Student: How does a binder grip a surface where oily side chains sit among aspartates and arginines, whose charges are costly to bury without a partner? That is the problem at this site on the bacterial ribosomal silencing factor RsfS.

The target sequence is: MVDSELLVTRAIQIAHDKKAENVKVLDVSERIQIADYFVICTVQNRRQAQAICSEIDYEMKHSKVPKARIEGFDSGWWILLDYDIVVIHVFHEEARDYYDLESLWADATDITERFASALDAPAAKSDDEANRD

The starting nanobody is: QVQLQESGGGLVQPGGSLRLSCAASGFTSTTAGLRWYRQAPGEEREFVAFIGRSKSRQNYADSVKGRFTISRDNGKNTLYLQMNSLKPEDTAVYFCVAETYTFTESWGQGTQVTVSS

Here is the predicted structure of the unmutated complex.
Amino acid sequence: MVDSELLVTRAIQIAHDKKAENVKVLDVSERIQIADYFVICTVQNRRQAQAICSEIDYEMKHSKVPKARIEGFDSGWWILLDYDIVVIHVFHEEARDYYDLESLWADATDITERFASALDAPAAKSDDEANRD
Amino acid sequence: QVQLQESGGGLVQPGGSLRLSCAASGFTSTTAGLRWYRQAPGEEREFVAFIGRSKSRQNYADSVKGRFTISRDNGKNTLYLQMNSLKPEDTAVYFCVAETYTFTESWGQGTQVTVSS
Repeated sequence: MVDSELLVTRAIQIAHDKKAENVKVLDVSERIQIADYFVICTVQNRRQAQAICSEIDYEMKHSKVPKARIEGFDSGWWILLDYDIVVIHVFHEEARDYYDLESLWADATDITERFASALDAPAAKSDDEANRD
Repeated sequence: QVQLQESGGGLVQPGGSLRLSCAASGFTSTTAGLRWYRQAPGEEREFVAFIGRSKSRQNYADSVKGRFTISRDNGKNTLYLQMNSLKPEDTAVYFCVAETYTFTESWGQGTQVTVSS
């Protein structure tokens, strides 16, 4: 049995390592029966979207996670990977703007902070949380 | 467009059983799943049951747990609701609903279930 939070953690680490932006995790379990969590990230081009999707697919296969239903791979506009309990959305930045995701999924609870350590730099950087902008 | 057609409703005595069917077609890449809702006269629509893509994810309203069973036939694109031990409180129009990953919904026409002595 795959732990949904571990699945989310692996997905957002891959997205972060491949320089995706605006990574969010939504708890959708009370809004929709399809999944517990949506993972959402934004990319600037099709190659980046496809690379993230391929790496997630590879990682999950080697972790004995059942294969996702994958849609939108060729276009790279909106790729989704549906792992049943977790659905991962990789949006081109124009698609993310077009759909206005914050409004579309406003009823879902943003739980990105629960996974903050997975969004940090590699292990050496994760011990140094002096995040200053 | 997703098209949904329910069938199998009717009049039944308390304690009886019915099996509802939903024929589904026209799925798109954004179609996420199917479920059952119901609406009794003068009341709001109420969630009844859900079955996921893997069939391992099933969820039921508390009011129907142990009496209703949701299932699907992958070969026929058909969703079912087996309703046992029916009560007058189960009287409602039952809807098959398709939902997308963007929280939009497509509803069937509904099928009437009436439970009365």

Tutor: It has to suit both chemistries. All structures and binding outcomes here are computed, not measured. Numbering runs sequentially along each chain, without an antibody scheme, and each trial is compared with the baseline, the best design so far.

Student: Give me a call on R53W: keep, cut, or indifferent?

Tutor: Keep; predicted binding improves greatly. In CDR2, the binder's R53 hydrogen-bonds to the backbone of target D82 but lies against target R69, another positive charge. Tryptophan gives up that bond and still rests on R69, probably replacing repulsion with a favorable contact between ring and cation. This becomes the baseline.

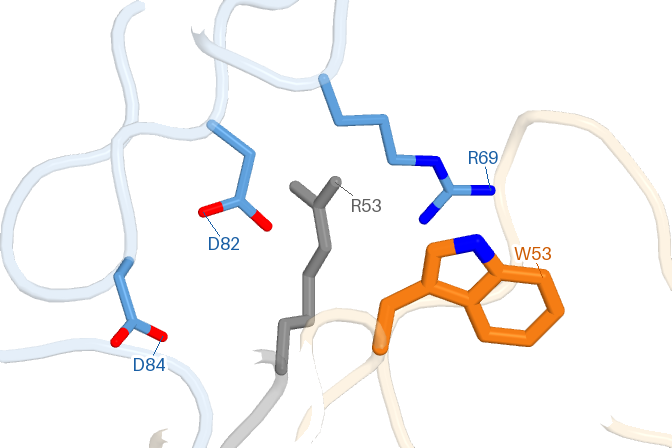
R53W near target R69, D82 and D84, with the old side chain gray, the new one orange and target residues blue. In every panel, a dashed line is a polar contact in that particular model; a bond that most other predictions lack is treated as absent in the text.

Student: Before I order T30R/G52I, does it hurt binding?

Tutor: Yes, predicted binding suffers badly. In the baseline, CDR1's T30 touches target W78, while CDR2's G52 has no lasting contact. The variant cannot be placed reliably on the target, and this trial cannot separate the two substitutions.

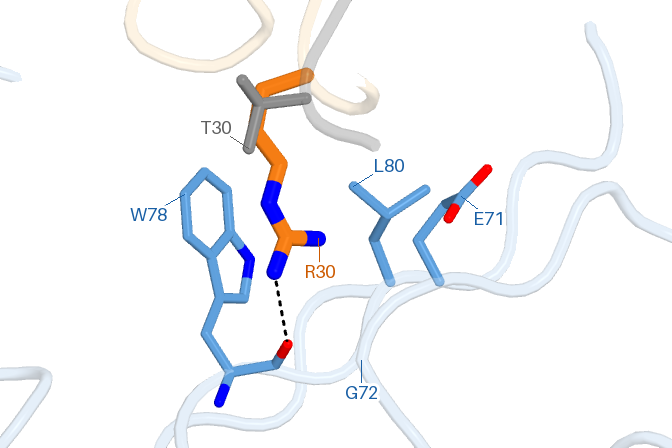
T30R with target E71, G72, W78 and L80.

Student: True or false: R57T/F103I weakens binding.

Tutor: True; it is predicted to be much weaker. CDR2's R57 forms a salt bridge with target D36 and bonds to the backbone of target Q33. CDR3's F103 lies against target I32, F38 and W105. Both replacements are shorter, but without a dependable bound model, I cannot say which contacts go.

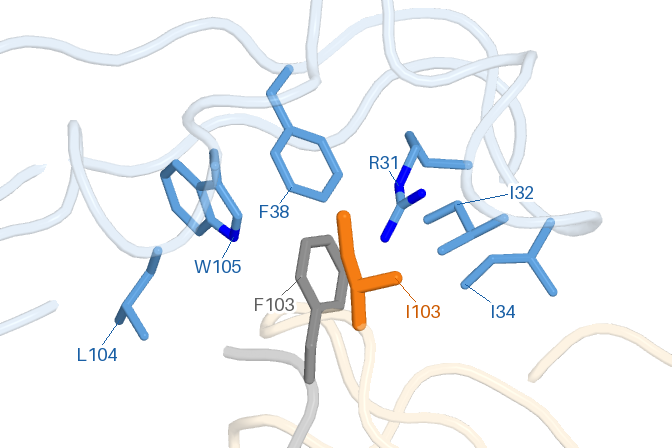
F103I with target residues including I32, F38 and W105.

Student: For my report, what is the expected effect of S56T?

Tutor: Essentially none is expected, so the baseline stands. Serine and threonine both offer a hydroxyl at this CDR2 position, and both hydrogen-bond to target D84.

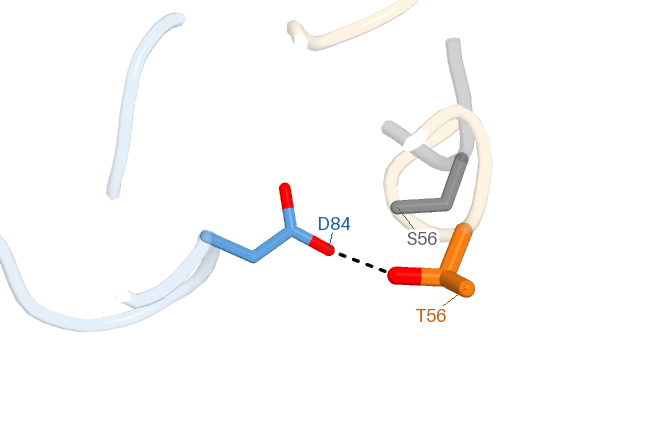
S56T beside target D84.

Student: How would you characterise the impact of G52I alone on the bound state?

Tutor: It is strongly destabilised in the prediction. Isoleucine reaches target I34 and D84, but binder F47 leaves target Q33, and binder S54 loses its bond to D84. Bulk in place of glycine seems to push neighbouring contacts apart.

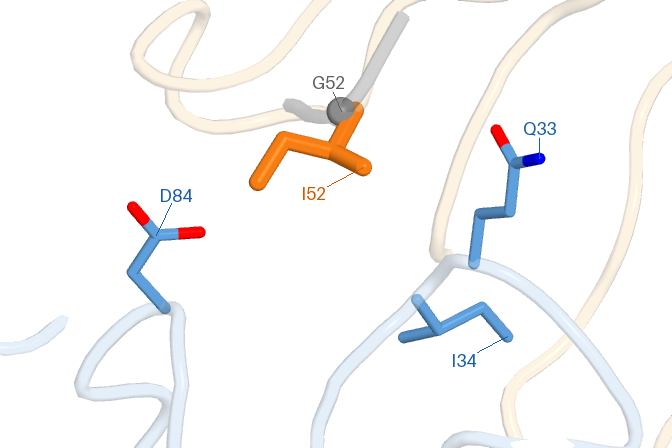
G52I with target Q33, I34 and D84.

Student: Briefly: T104G and binding?

Tutor: Predicted to impair it severely. CDR3's T104 has no consistent target contact, and the variant has no trustworthy placement, so contacts don't explain this. Glycine might loosen the loop.

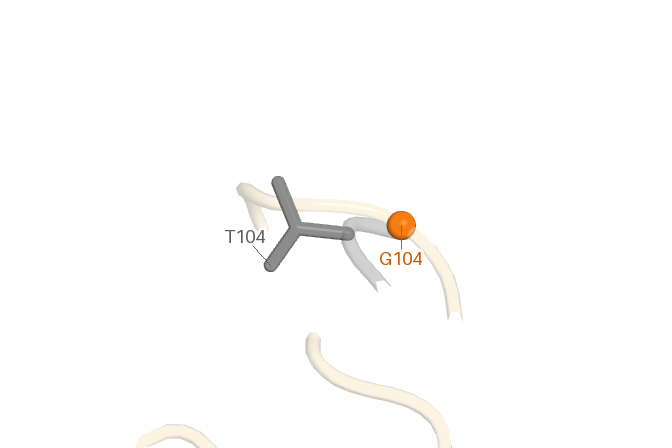
T104G, with no target residue close enough to draw.

Student: Keep, cut, or indifferent on R35S/F50T?

Tutor: Keep; modelled binding improves, making this the baseline. Position 35 in CDR1 only grazes target Q33 with either side chain. In CDR2, threonine retains F50's contact with Q33 but loses target I34. Binder Y37 and E99 gain contacts with Q33, while binder T30 leaves target W78 and binder R57 loses its bond to Q33's backbone. Neither substitution can take the credit from this trial alone.

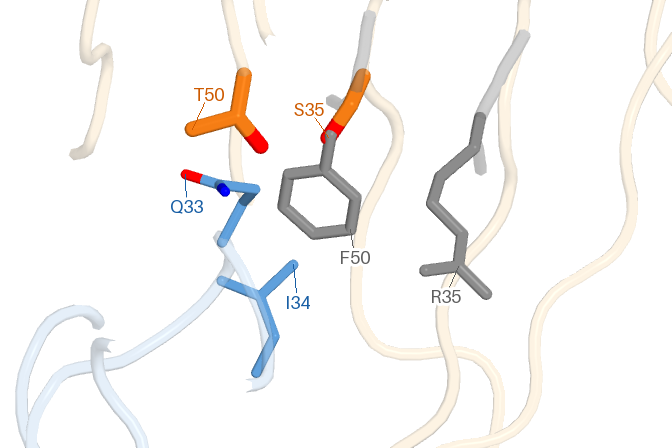
R35S/F50T with target Q33 and I34.

Student: Before T50F goes on the order sheet, does that reversal hurt binding?

Tutor: No, it is predicted to help, and it is carried forward. The ring again covers target Q33 and I34, and those T30 and R57 contacts return, though binder Y37 and E99 lose contacts. The new baseline differs from the R53W design only by R35S, so that substitution is favored in itself. Its faint target contact doesn't explain why.

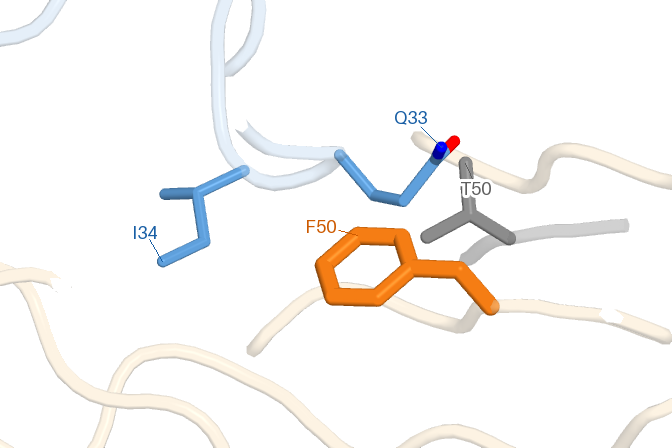
T50F with target Q33 and I34.

Student: True or false: T30R alone makes a weaker binder.

Tutor: True, predicted binding is weaker. Threonine simply rests on target W78. Arginine keeps that contact, bonds to W78's backbone and reaches target L80. Those additions may not repay the cost of putting a charge against hydrophobic side chains.

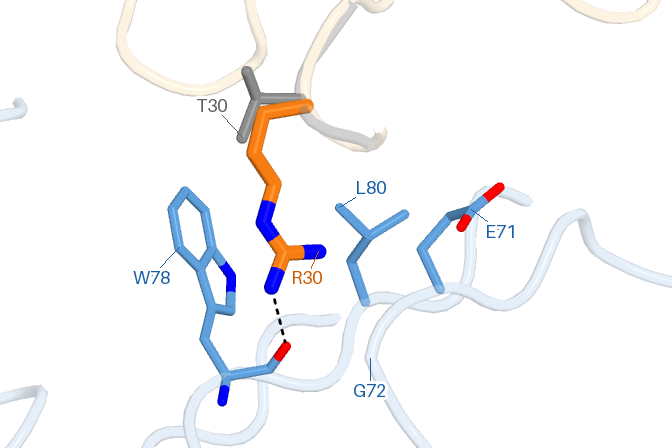
T30R near target E71, G72, W78 and L80.

Student: What effect should I expect from S56T on this baseline?

Tutor: No appreciable change in predicted binding, so serine stays. This time threonine only brushes target D84 where serine makes a hydrogen bond, suggesting that this bond contributes little.

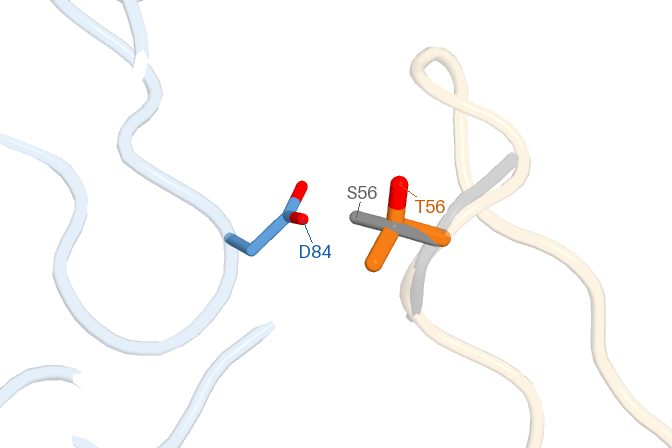
S56T with target D84.

Student: What does T31I/G52I do to the bound state?

Tutor: It is predicted to destabilise it greatly. CDR1's residue 31 keeps its backbone bond to target R69, and the new I52 meets target I34. However, binder T30, F47 and R57 lose their packing against target W78, Q33 and I34, respectively. That partly echoes G52I alone, but leaves T31I's share open.

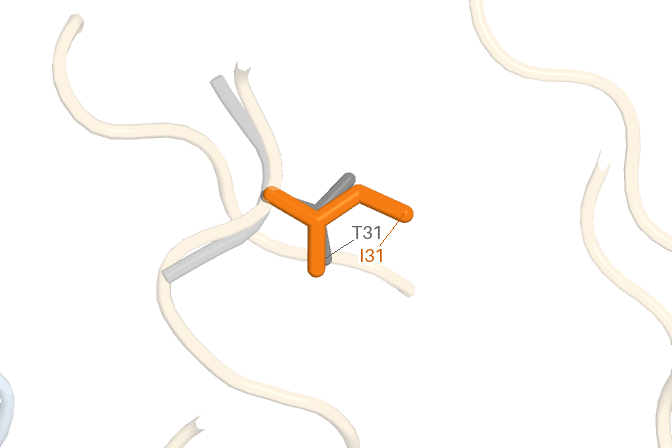
The T31I substitution, with no target residue near enough to show.

Student: Briefly, then: T31I by itself?

Tutor: It sharply impairs predicted binding. The backbone bond to target R69 survives, but binder S29 leaves target E71, binder T30 leaves target W78, and binder R57 loses its bond to the backbone of target I34. Threonine's small polar side chain may help hold CDR1 in shape.

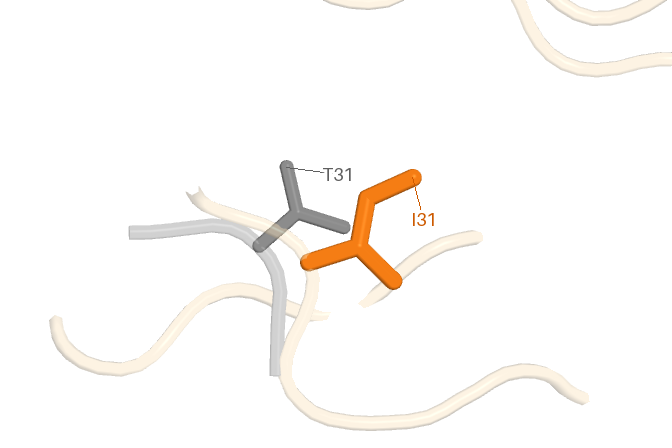
T31I, with no target residue within drawing range.

Student: Your call on R57I: keep, cut, or indifferent?

Tutor: Cut; computed binding is far worse. The binder's arginine pairs with target D36, bonds to the backbones of target Q33 and I34, and lies along target I34, A35 and D84. The variant has no reliable bound arrangement, but isoleucine offers neither the charge nor the side-chain hydrogen bonds, which probably explains the loss.

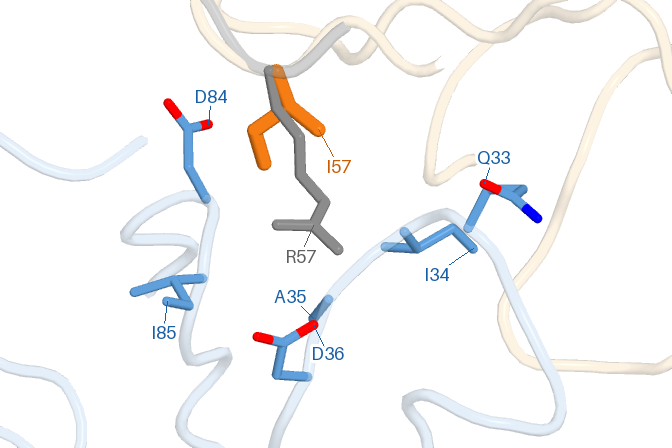
R57I laid onto the earlier design's pose, with target Q33, I34, A35, D36, D84 and I85.

Student: Before I order T30R/T31I, tell me: does it hurt binding?

Tutor: Yes, predicted binding suffers greatly. Arginine again reaches target W78 and L80, and residue 31 keeps its backbone bond. But binder S29 loses target E71, and binder N59 loses its bond to the backbone of target Q33. Each substitution is unfavorable alone, and pairing them rescues neither.

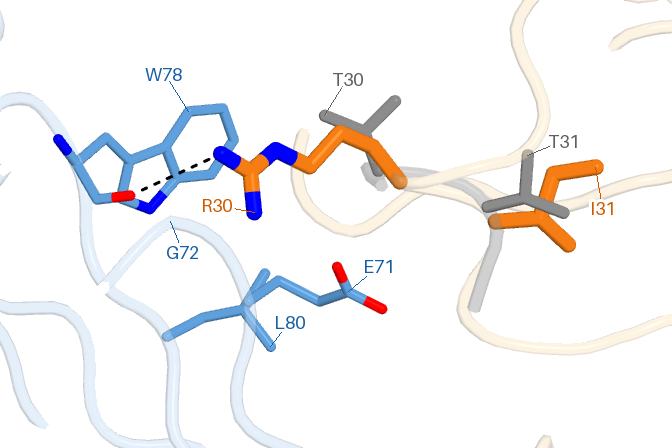
T30R/T31I with target E71, G72, W78 and L80.

Student: True or false: A32I weakens binding.

Tutor: True, and by a wide margin in the prediction. CDR1's alanine sits against target I34, whereas isoleucine meets target I32 instead. Binder F103 and E105 gain polar contacts with target R31, but binder S54 and S56 lose their bonds to target D84, and binder R57 its bond to target Q33's backbone. The larger side chain appears to shift the binder at CDR2's expense.

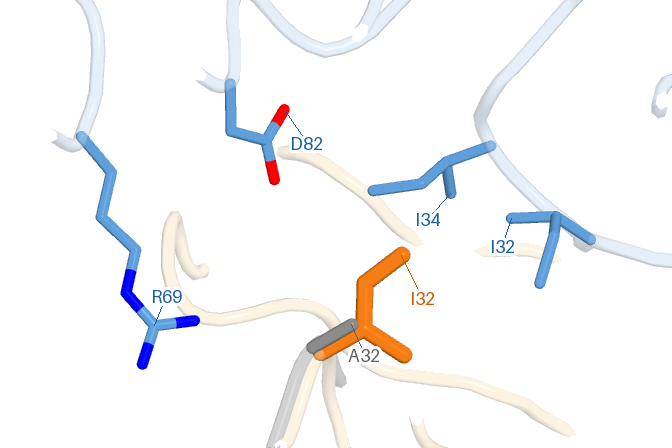
A32I with target I32, I34, R69 and D82.

Student: A short answer for my report: what is the expected effect of S29E?

Tutor: Binding is expected to stay about level, so serine remains. Either side chain at this CDR1 position touches target E71. The like charges bring no evident penalty, perhaps because glutamate can turn its tip toward water.

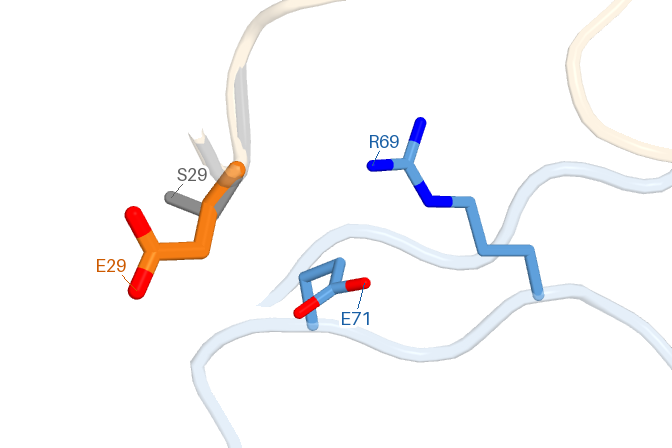
S29E near target R69 and E71.

Student: How would you characterise the impact of T30R/S56T on the bound state?

Tutor: The modelled complex is strongly destabilised. Binder R30 contacts target W78 and L80 as before, and T56 keeps the bond to target D84. Elsewhere, binder S29 leaves target E71 and binder N59 loses its bond to target Q33's backbone. The single substitutions point toward arginine, though they don't explain the size of the drop.

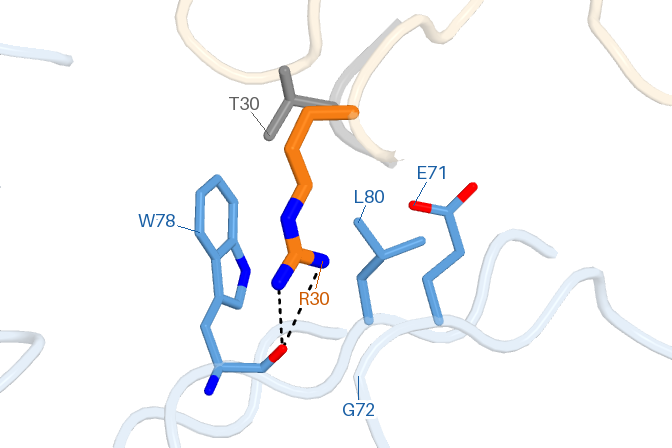
The T30R substitution beside target E71, G72, W78 and L80.

Student: Briefly: F103G and binding?

Tutor: Almost no predicted effect, so the baseline stands. Phenylalanine lies against target V28, R31, I32, F38 and W105, while glycine only skims W105. Binder Y101 gains a contact with target W78, which may compensate in part, but the contacts don't fully explain why losing the ring costs so little.

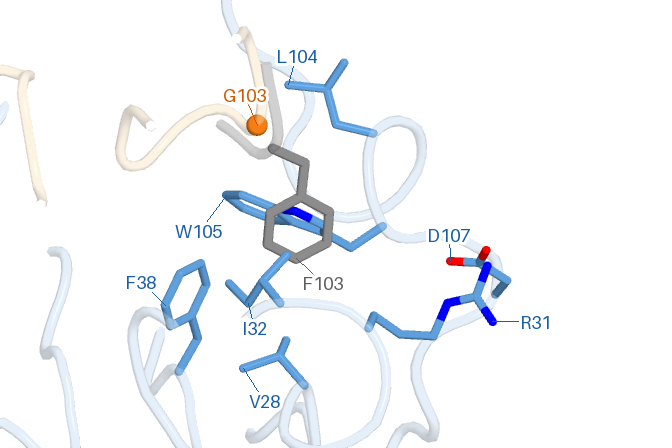
F103G with target residues including V28, R31, I32, F38 and W105.

Student: Which design comes out best overall?

Tutor: The one carrying R35S/R53W. It is predicted to bind far better than the start, with moderate confidence in the modelled interface.

Its sequence is: QVQLQESGGGLVQPGGSLRLSCAASGFTSTTAGLSWYRQAPGEEREFVAFIGWSKSRQNYADSVKGRFTISRDNGKNTLYLQMNSLKPEDTAVYFCVAETYTFTESWGQGTQVTVSS

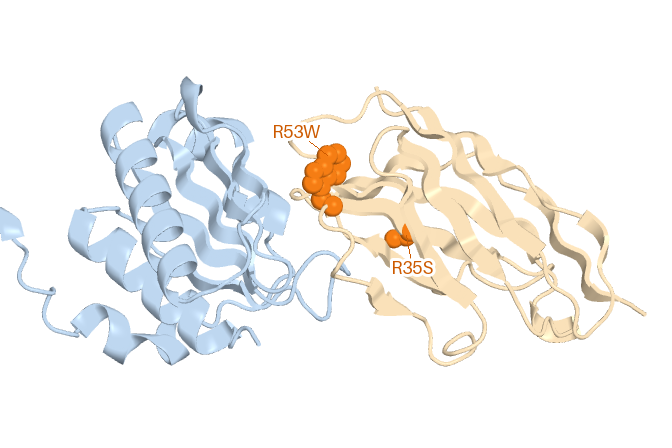
The final complex, with the target pale blue, the binder pale orange and the R35S and R53W side chains as orange spheres.

Student: So what does this target want from a binder?

Tutor: The predictions favor an aromatic ring over a positive charge at binder position 53, facing target R69, and serine over arginine at 35. Around the target's loop from Q33 to D36, they favor phenylalanine at 50 for packing and arginine at 57 for its salt bridge and backbone bonds. Binder Y101 spans hydrophobic residues and bonds to target R69 and D82, though no trial tests it.

They also favor keeping the binder's small residues T30, T31, A32 and G52, and avoiding arginine at 30, isoleucine at the other three, and glycine at 104. S29E, S56T and F103G are each tolerated. Added bulk that wins a local contact here often loses others, so judge a substitution by the whole predicted interface.